The surface this nanobody covered in the models was a mostly helical face of an Enterobacterales hemolysin activation protein, together with the short loop at its C-terminus. It mixed exposed aromatic and aliphatic side chains with acidic and basic ones. All the structures and changes in binding described here came from computation, with nothing measured.

Target sequence: MKTKQQWLFQLRKCGTLATLETVAERIEKRLTAEERPTFWLATDHRRAEITMKKLYDTVPANVWRYVK

Starting nanobody (VHH): EVQLQASGGGLVQAGGSLRLSCAASGRTSIIKSMAWFRQAPGKEREFVTAIVWIGGSTSYTDSVKGRFTISRDNAKNTVYLEMNSLKPEDTAVYYCATGRLTASSALINEDNYNYWGQGTQVTVSS

The predicted pose of the binder on its target:
């Protein structure tokens, strides 16, 4: 249904990790098992952006070691 | 928080098989991925395999492809590692770990895993 990029665009409204975790948890509960892996990738991407305080088109591989 | 208990290790001759288990307890709803890492004496801990909890995507380090199989039982919150055609080089303490990240480059990095089991020893004699 929604792509990773569509989810990411929506999640970019979240400016803190606390807000991201709250919003992502609410969205995830209403998603199907088919939809969740794509949503998780978008959430991971946004978590990396908030952590590094930088927007990415593609999160560099070396960034993931800083993401909780 | 999540607690992990790894089990199933032992002594086996080369060419043999073992099955490891890693049972999760606690706040298991936060688990998105689970992985196995191993550490041989005098070596750094290395990635072995990982599985994404929903959808079942798997990743394997090259040296175990075709020999090891990771699987999961979500009802029991348990991950299994079936190890076949074991070699002396597979001798190590095997650790299971769990985390929230599912991006493929994140799955292979031990720093991305939040909770770790105590490990189980696998010894392969020649």
């Amino acid at each position: 249904m929604k792509t990773k990029q569509q989810w990411l665009f929506q999640l970019r409204k979240c400016g803190t990790l606390a807000t991201l975790e709250t919003v992502a948890e609410r969205i995830e509960k209403r998603l199907t098992a088919e939809e969740r892996p794509t949503f998780w990738l978008a959430t991971d991407h946004r978590r990396a952006e908030i952590t590094m305080k930088k927007l990415y088109d593609t999160v560099p591989a070396n960034v993931w070691r800083y993401v909780k | 928080e999540v607690q992990l208990q790894a089990s199933g290790g032992g002594l086996v001759q080369a060419g043999g098989s073992l099955r490891l288990s890693c049972a999760a307890s606690g706040r298991t709803s936060i688990i998105k991925s689970m992985a196995w890492f191993r550490q041989a004496p005098g070596k750094e801990r290395e990635f072995v395999t990982a599985i994404v909890w929903i959808g079942g995507s798997t990743s394997y380090t090259d040296s175990v492809k075709g020999r090891f199989t990771i699987s999961r039982d979500n009802a029991k919150n348990t991950v299994y590692l079936e190890m076949n055609s074991l070699k002396p080089e597979d001798t190590a303490v095997y650790y299971c770990a769990t985390g929230r990240l599912t991006a493929s480059s994140a799955l292979i990095n031990e720093d991305n895993y939040n909770y770790w089991g105590q490990g189980t020893q696998v010894t392969v004699s020649s």

Numbering runs sequentially along each chain, without an antibody scheme. Every substitution was in the binder, and positions from 100 to 114 belong to its CDR3. Each round was compared with the reference, meaning the best design up to that point.

The first round tried L101G. The starting design had no reliable docked pose, so L101 had no assignable partners. The substitution was computed to be unfavorable and was dropped. The glycine variant did not dock convincingly either, leaving no contacts to explain the result.

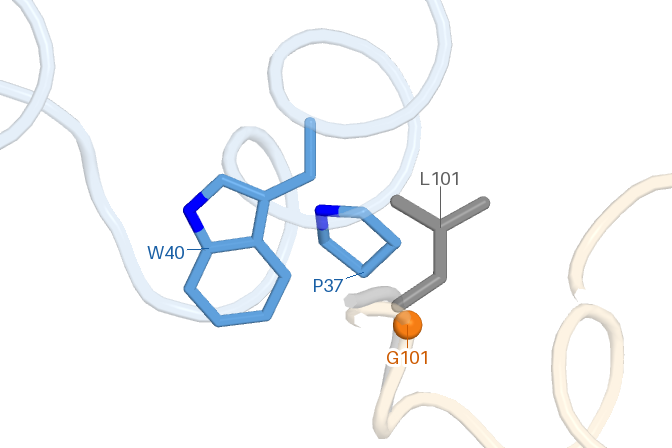
L101G near target P37 and W40, with the old binder laid onto the new pose; the old side chain is gray, the new one orange and target residues blue. Dashes in these pictures mark polar contacts in a single prediction; the text counts only contacts that most of the models share.

Next came T102A with N112S, again at positions with no known partners. The pair was computed to be favorable and became the reference. A defined pose emerged: A102 lay against target W40 and hydrogen-bonded through its backbone to D44, while S112 bonded to the backbone of target W64. Smaller side chains may have let CDR3 settle closer, though neither substitution could be credited alone.

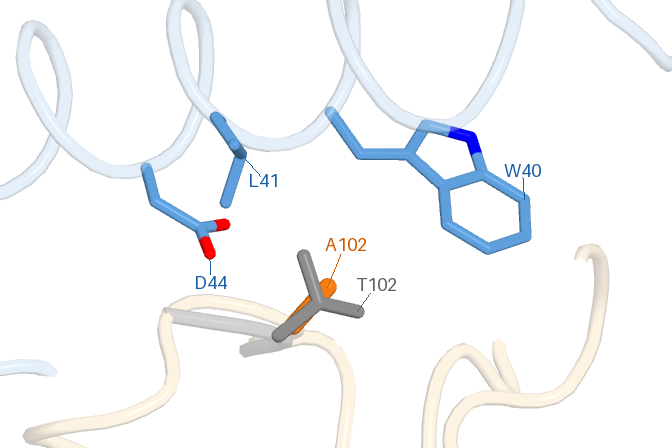
T102A with target W40, L41 and D44.

D111K was then combined with S112N. D111 had rested on target R65 and made a backbone hydrogen bond to K68, and S112 had held the W64 backbone. This round was computed to be unfavorable. N112 kept the bond, but K111 only grazed R65 and K68, and binder R100 stopped packing against K68. Placing a lysine beside two basic target residues was a plausible cost.

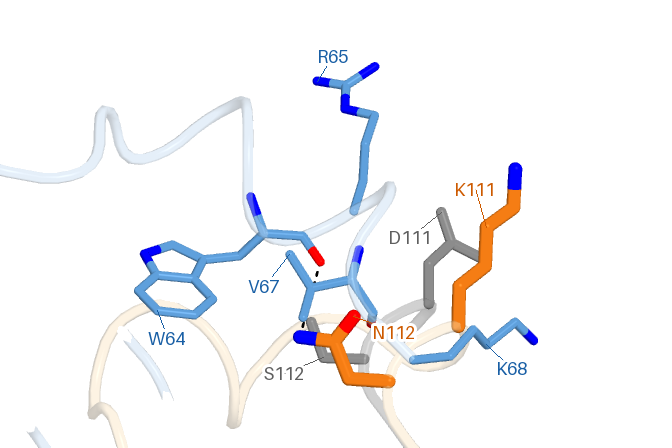
S112N and D111K with target W64, R65, V67 and K68.

R100M and L101P changed two neighbors. R100 had formed a salt bridge with target E21, lain along R47 (despite their like charges) and K68, and bonded to the K68 backbone. L101 had touched target D44, R47 and V67. The computed effect was strongly unfavorable, and no reliable pose remained. Methionine cannot form a salt bridge and proline restricts the backbone, so either could have unseated the loop.

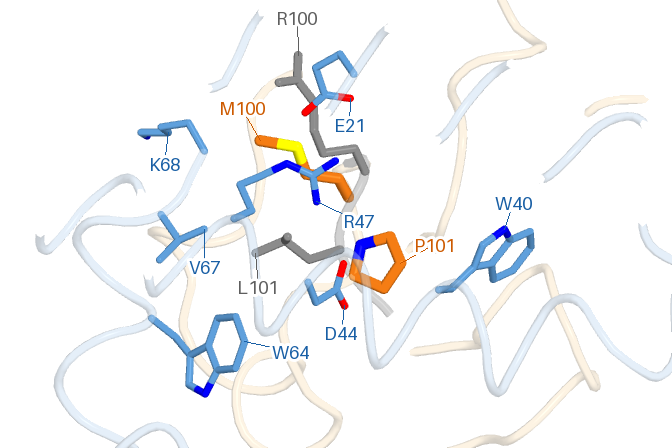
R100M and L101P laid onto the earlier pose, with target E21, D44, R47, V67 and K68.

Another round paired D111Y, at the position touching target R65 and K68, with N114Q, where asparagine only brushed K68. Together they were computed to be unfavorable. Y111 skimmed R65 and V67, and Q114 stayed marginal. Binder S105 gained a hydrogen bond to target W64, but S112 lost its own and R100 stopped packing on K68. The bulky tyrosine may have shifted this end of the loop.

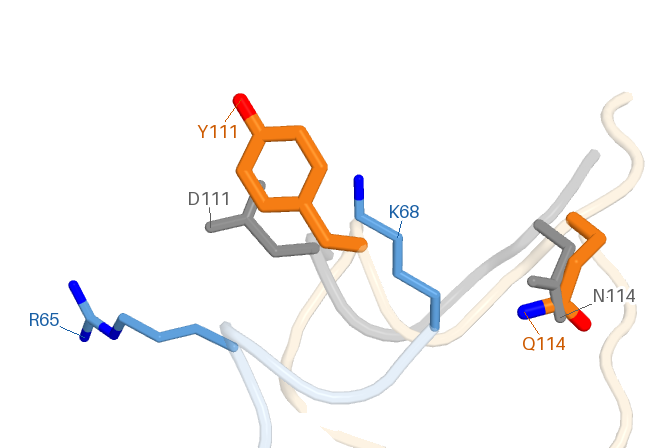
D111Y and N114Q with target R65 and K68.

R100D and A102N replaced the partner of target E21 and the alanine beside W40 and D44. The result was computed to be strongly unfavorable, with no dependable pose. An aspartate facing E21 would turn attraction into repulsion, and asparagine may also have crowded W40.

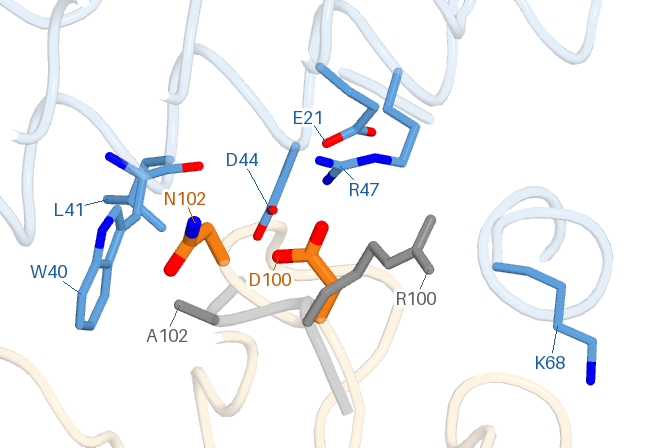
R100D and A102N laid onto the earlier pose, with target E21, W40, D44 and R47.

R100G came with S112I, altering the residues bonded to target E21 and the W64 backbone. This too was computed to be strongly unfavorable, and the docking again became uncertain. Neither new side chain can form hydrogen bonds, so two polar anchors were probably lost together.

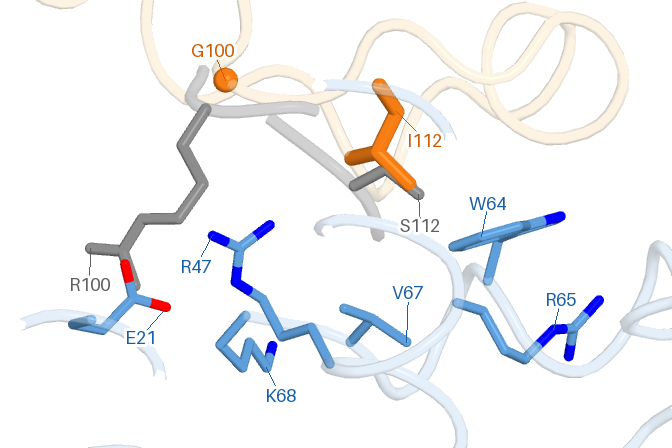
R100G and S112I with target E21, R47, W64 and K68.

With the T102A/N112S design still the reference, S105I and N114L were tried. S105 had sat against target W64, and N114 at the edge of K68. The computation scored the pair as favorable, and both were carried forward. I105 covered A61 as well as W64, and L114 packed against K68. Binder R100 and L101 added contact with E21 and K68, respectively, and S112 gained a bond to the V67 backbone. Aliphatic side chains plausibly suited the tryptophan ring and the hydrocarbon stem of the lysine.

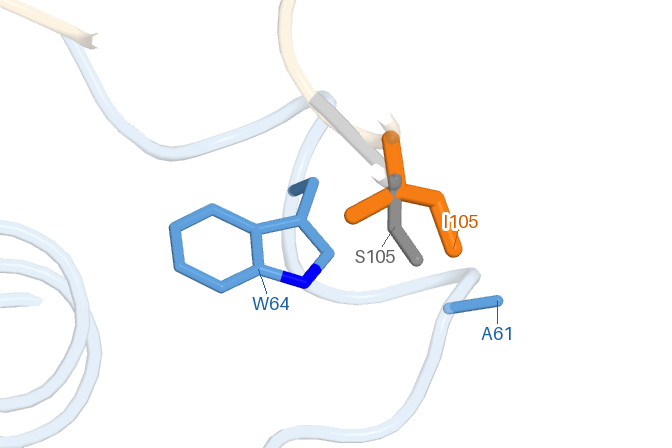
S105I with target A61 and W64.

R100Y was tested alone, replacing an arginine that bridged to target E21 and packed against R47 and K68. It was computed to be strongly unfavorable, and the model no longer settled on a trustworthy pose. This isolated position 100 and suggested that a large side chain could not stand in for arginine's charge and reach.

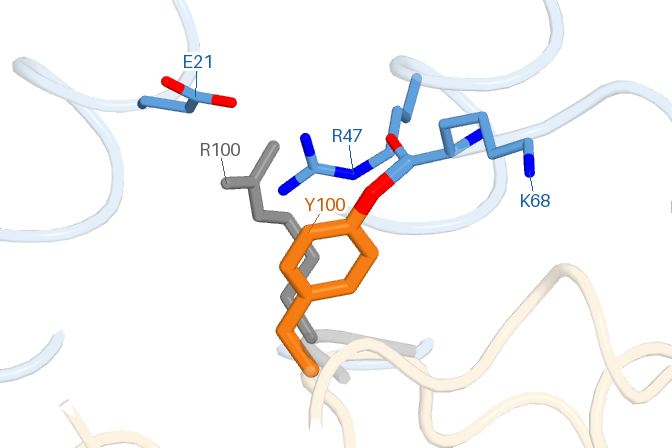
R100Y with target E21, R47 and K68.

A103Q lengthened a residue that touched target D44 and W64 and made a backbone hydrogen bond to D44. Computed to be favorable, it joined the reference. Glutamine kept those interactions and also reached L41, so the gain likely came from covering more of the helix without disturbing the backbone.

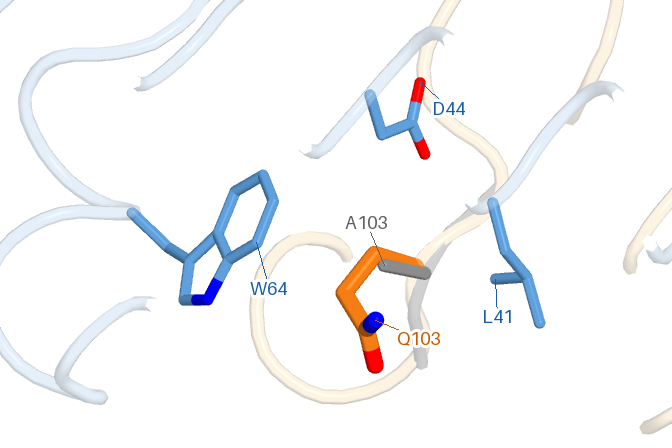
A103Q with target L41, D44 and W64.

S104I and D111E followed. S104 had no lasting target contact, and D111 bonded through its backbone to target K68. The combination was computed to be favorable and was kept. The contacts did not explain why: I104 still had no steady partner, and E111 only brushed R65 and K68, although it did preserve a negative charge near them.

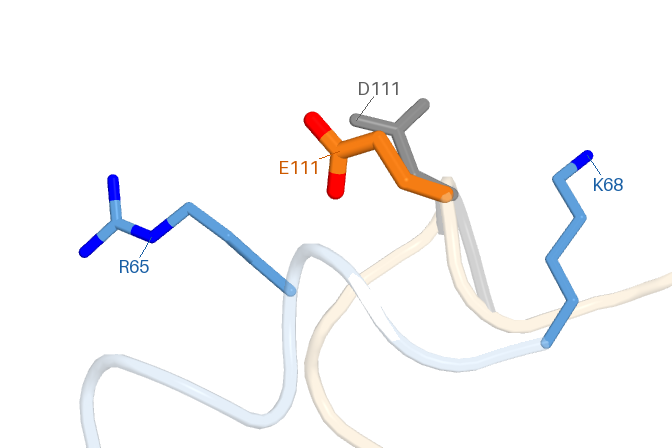
D111E with target R65 and K68.

R100T was paired with N109R. The arginine had been engaging target E21, R47 and K68, while N109 rested on R65. The round came out strongly unfavorable in the computation. T100 merely grazed D44, binder L101 lost R47 and V67, and binder R27 lost a salt bridge to target E25. R109 kept R65 and bonded to the W64 backbone, and binder I54 picked up target A33, but these gains apparently could not offset the losses around position 100.

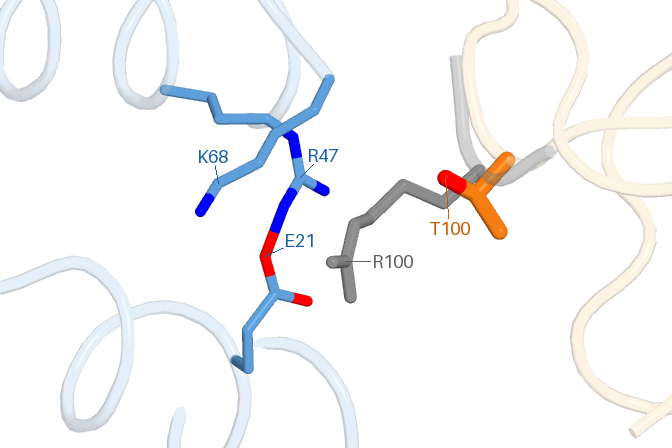
R100T with target E21, R47 and K68.

R100Y returned alongside L114D, changing the partner of target E21 and the leucine against K68. The pair was computed to be strongly unfavorable. Y100 retained R47 and K68 but not E21, and D114 made no steady contact despite the nearby lysine. Binder E111 gained R65, while L101 lost R47 and K68 and the bridge from binder R27 to target E25 disappeared. K68 seemed better served by packing at 114 than by an opposite charge, though R100Y clouded that comparison.

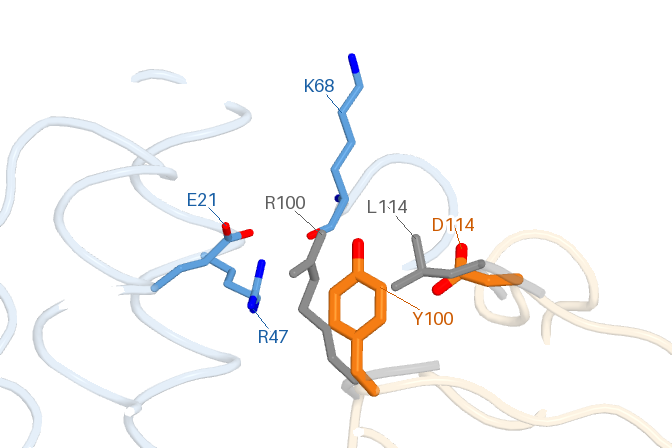
R100Y and L114D with target E21, R47 and K68.

R100Y was then made alone in the current reference, where arginine still contacted target E21, R47 and K68. Again the computed effect was strongly unfavorable. Tyrosine touched only R47, which binder L101 no longer reached. The arginine therefore appeared both to supply the salt bridge and to help position its neighbor.

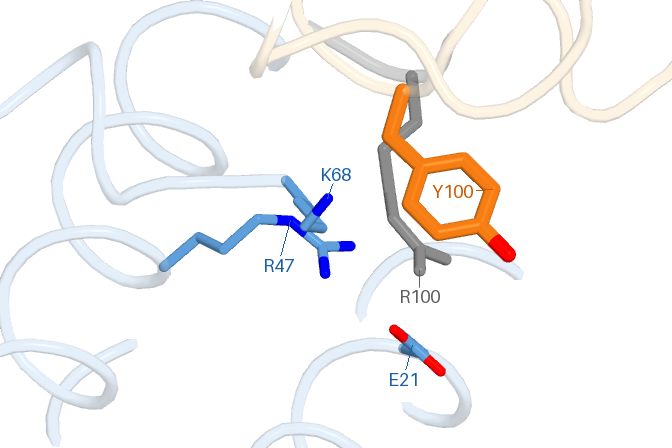
R100Y with target E21, R47 and K68.

V52S, in the binder's CDR2, replaced a valine that lay against target W40. It was computed to be favorable and gave a new reference. Serine had no steady target contact, binder A102 left W40, and R100 lost its bond to the K68 backbone, but binder I54 gained L41. The smaller residue may have let CDR2 reseat, although the contacts offered only a partial explanation.

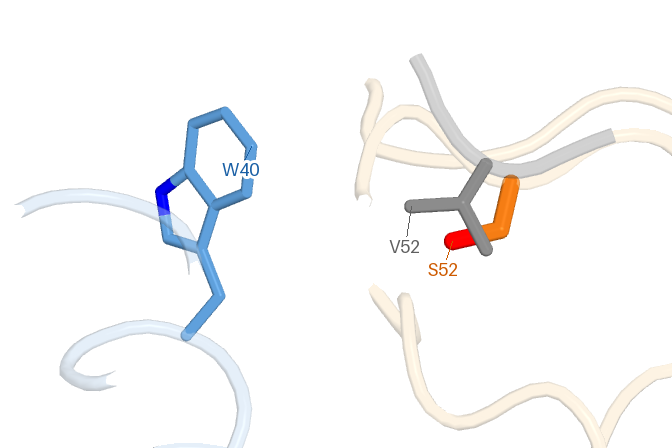
V52S with target W40.

L101R and S112G came next. L101 had been nestled among target D44, R47, V67 and K68, and S112 had bonded to the backbones of W64 and V67. The computation found this unfavorable. R101 now bonded to those same backbones but gave up D44 and R47, while G112 made only glancing contact and E111 lost its bond to K68. The new bonds seemingly did not repay the lost leucine packing and serine hydroxyl.

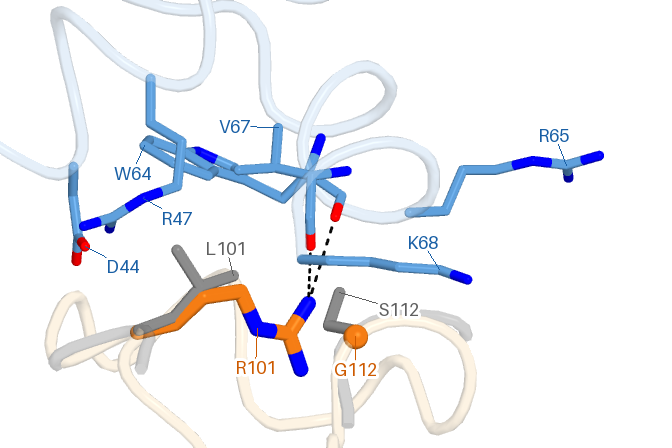
L101R and S112G with target D44, R47, W64, V67 and K68.

L101F and L114M exchanged two leucines, the first in that same niche and the second against target K68. They were computed to be strongly unfavorable. F101 kept the old partners and added W64, and A102 regained W40. However, M114 had no steady contact, R100 came off K68, and S112 lost its bonds to the target backbone. The larger ring may have wedged the loop away from the target's tail, though its effect was not isolated.

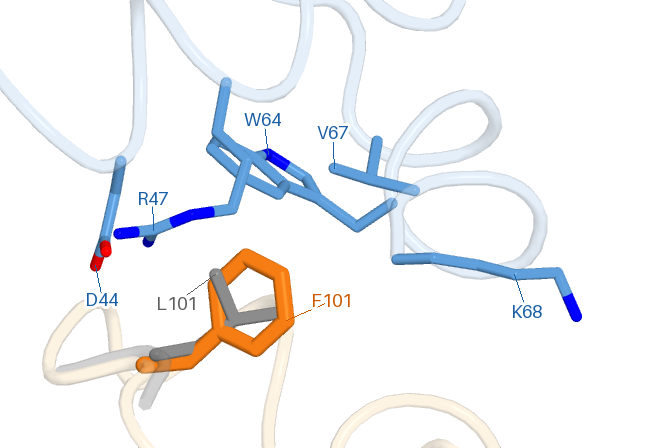
L101F with target D44, R47, W64, V67 and K68.

E111D and S112N restored two starting residues. By now E111 had a backbone hydrogen bond to target K68, and S112 bonded to the W64 and V67 backbones. The reversion was computed to be unfavorable. All those bonds survived, and the only loss was binder N109's contact with target R65, so the cause remained unclear.

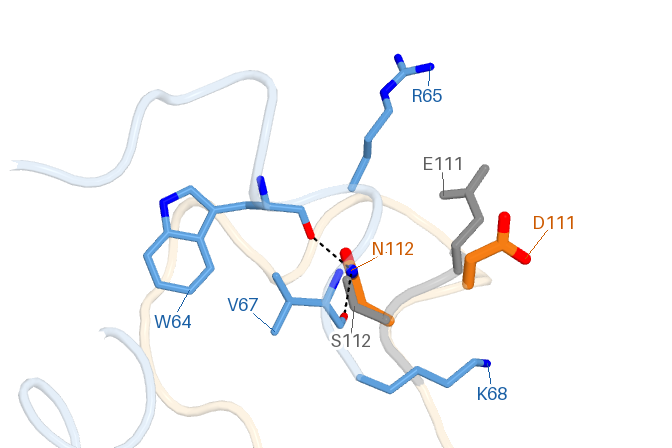
S112N and E111D with target W64, R65, V67 and K68.

R100N was combined with Q103F, replacing the arginine at target E21, R47 and K68 and the glutamine across L41, D44 and W64. The outcome was computed to be unfavorable. F103 reproduced the glutamine's contacts, but N100 reached only R47. Binder L101 gained W64, while I105 lost it and E111 lost its bond to K68. The missing salt bridge was again a likely cost.

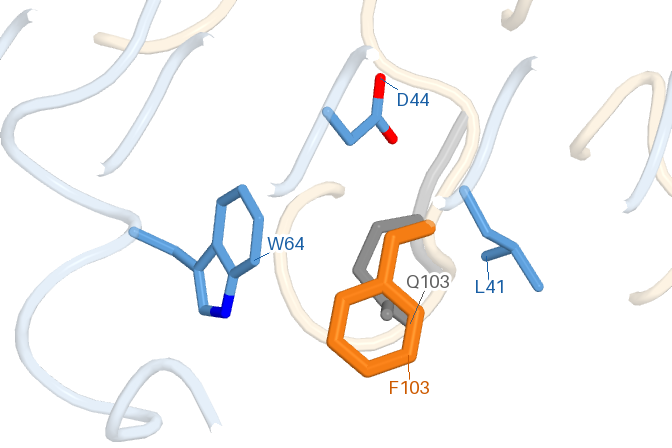
Q103F with target L41, D44 and W64.

The best design overall was the reference reached with V52S, which also carried T102A, A103Q, S104I, S105I, D111E, N112S and N114L. It had a confidently modelled interface, and its predicted binding was far more favorable than that of the start.

Final sequence: EVQLQASGGGLVQAGGSLRLSCAASGRTSIIKSMAWFRQAPGKEREFVTAISWIGGSTSYTDSVKGRFTISRDNAKNTVYLEMNSLKPEDTAVYYCATGRLAQIIALINEESYLYWGQGTQVTVSS

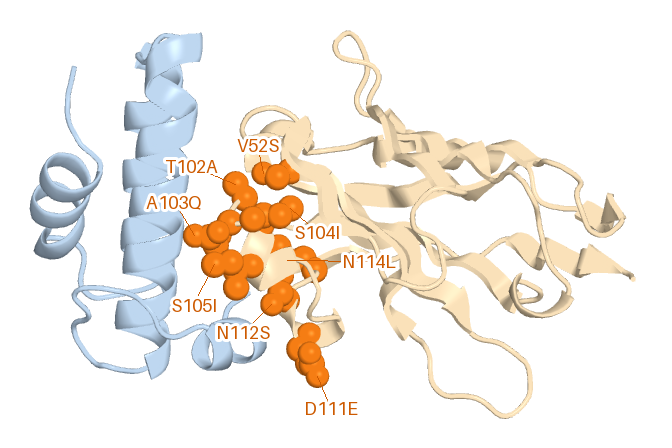
The final complex, with the target pale blue, the binder pale orange and side chains that differ from the start shown as orange spheres.

For this target, the predictions favored arginine at binder position 100, bridging to E21 and lying along R47 and K68. Every variant that replaced it lost ground. Beside it they favored leucine at 101, a small residue at 102 and glutamine at 103, with the backbones of the last two bonded to target D44. Aliphatic residues at 105 and 114 suited target A61/W64 and K68, respectively. Serine at 112 suited the exposed backbone of W64 and V67, and an acidic residue at 111 suited the basic patch of R65 and K68.

Outside CDR3, the preferred model had a small serine at binder position 52, with binder W53 and I54 covering the hydrophobic patch around target W40, and binder K32 pairing with target E28. The clearest thing to avoid was losing R100. On weaker evidence, mostly from paired substitutions, the predictions also disfavored glycine, proline or larger residues at 101, lysine or tyrosine at 111, and replacing the serine at 112.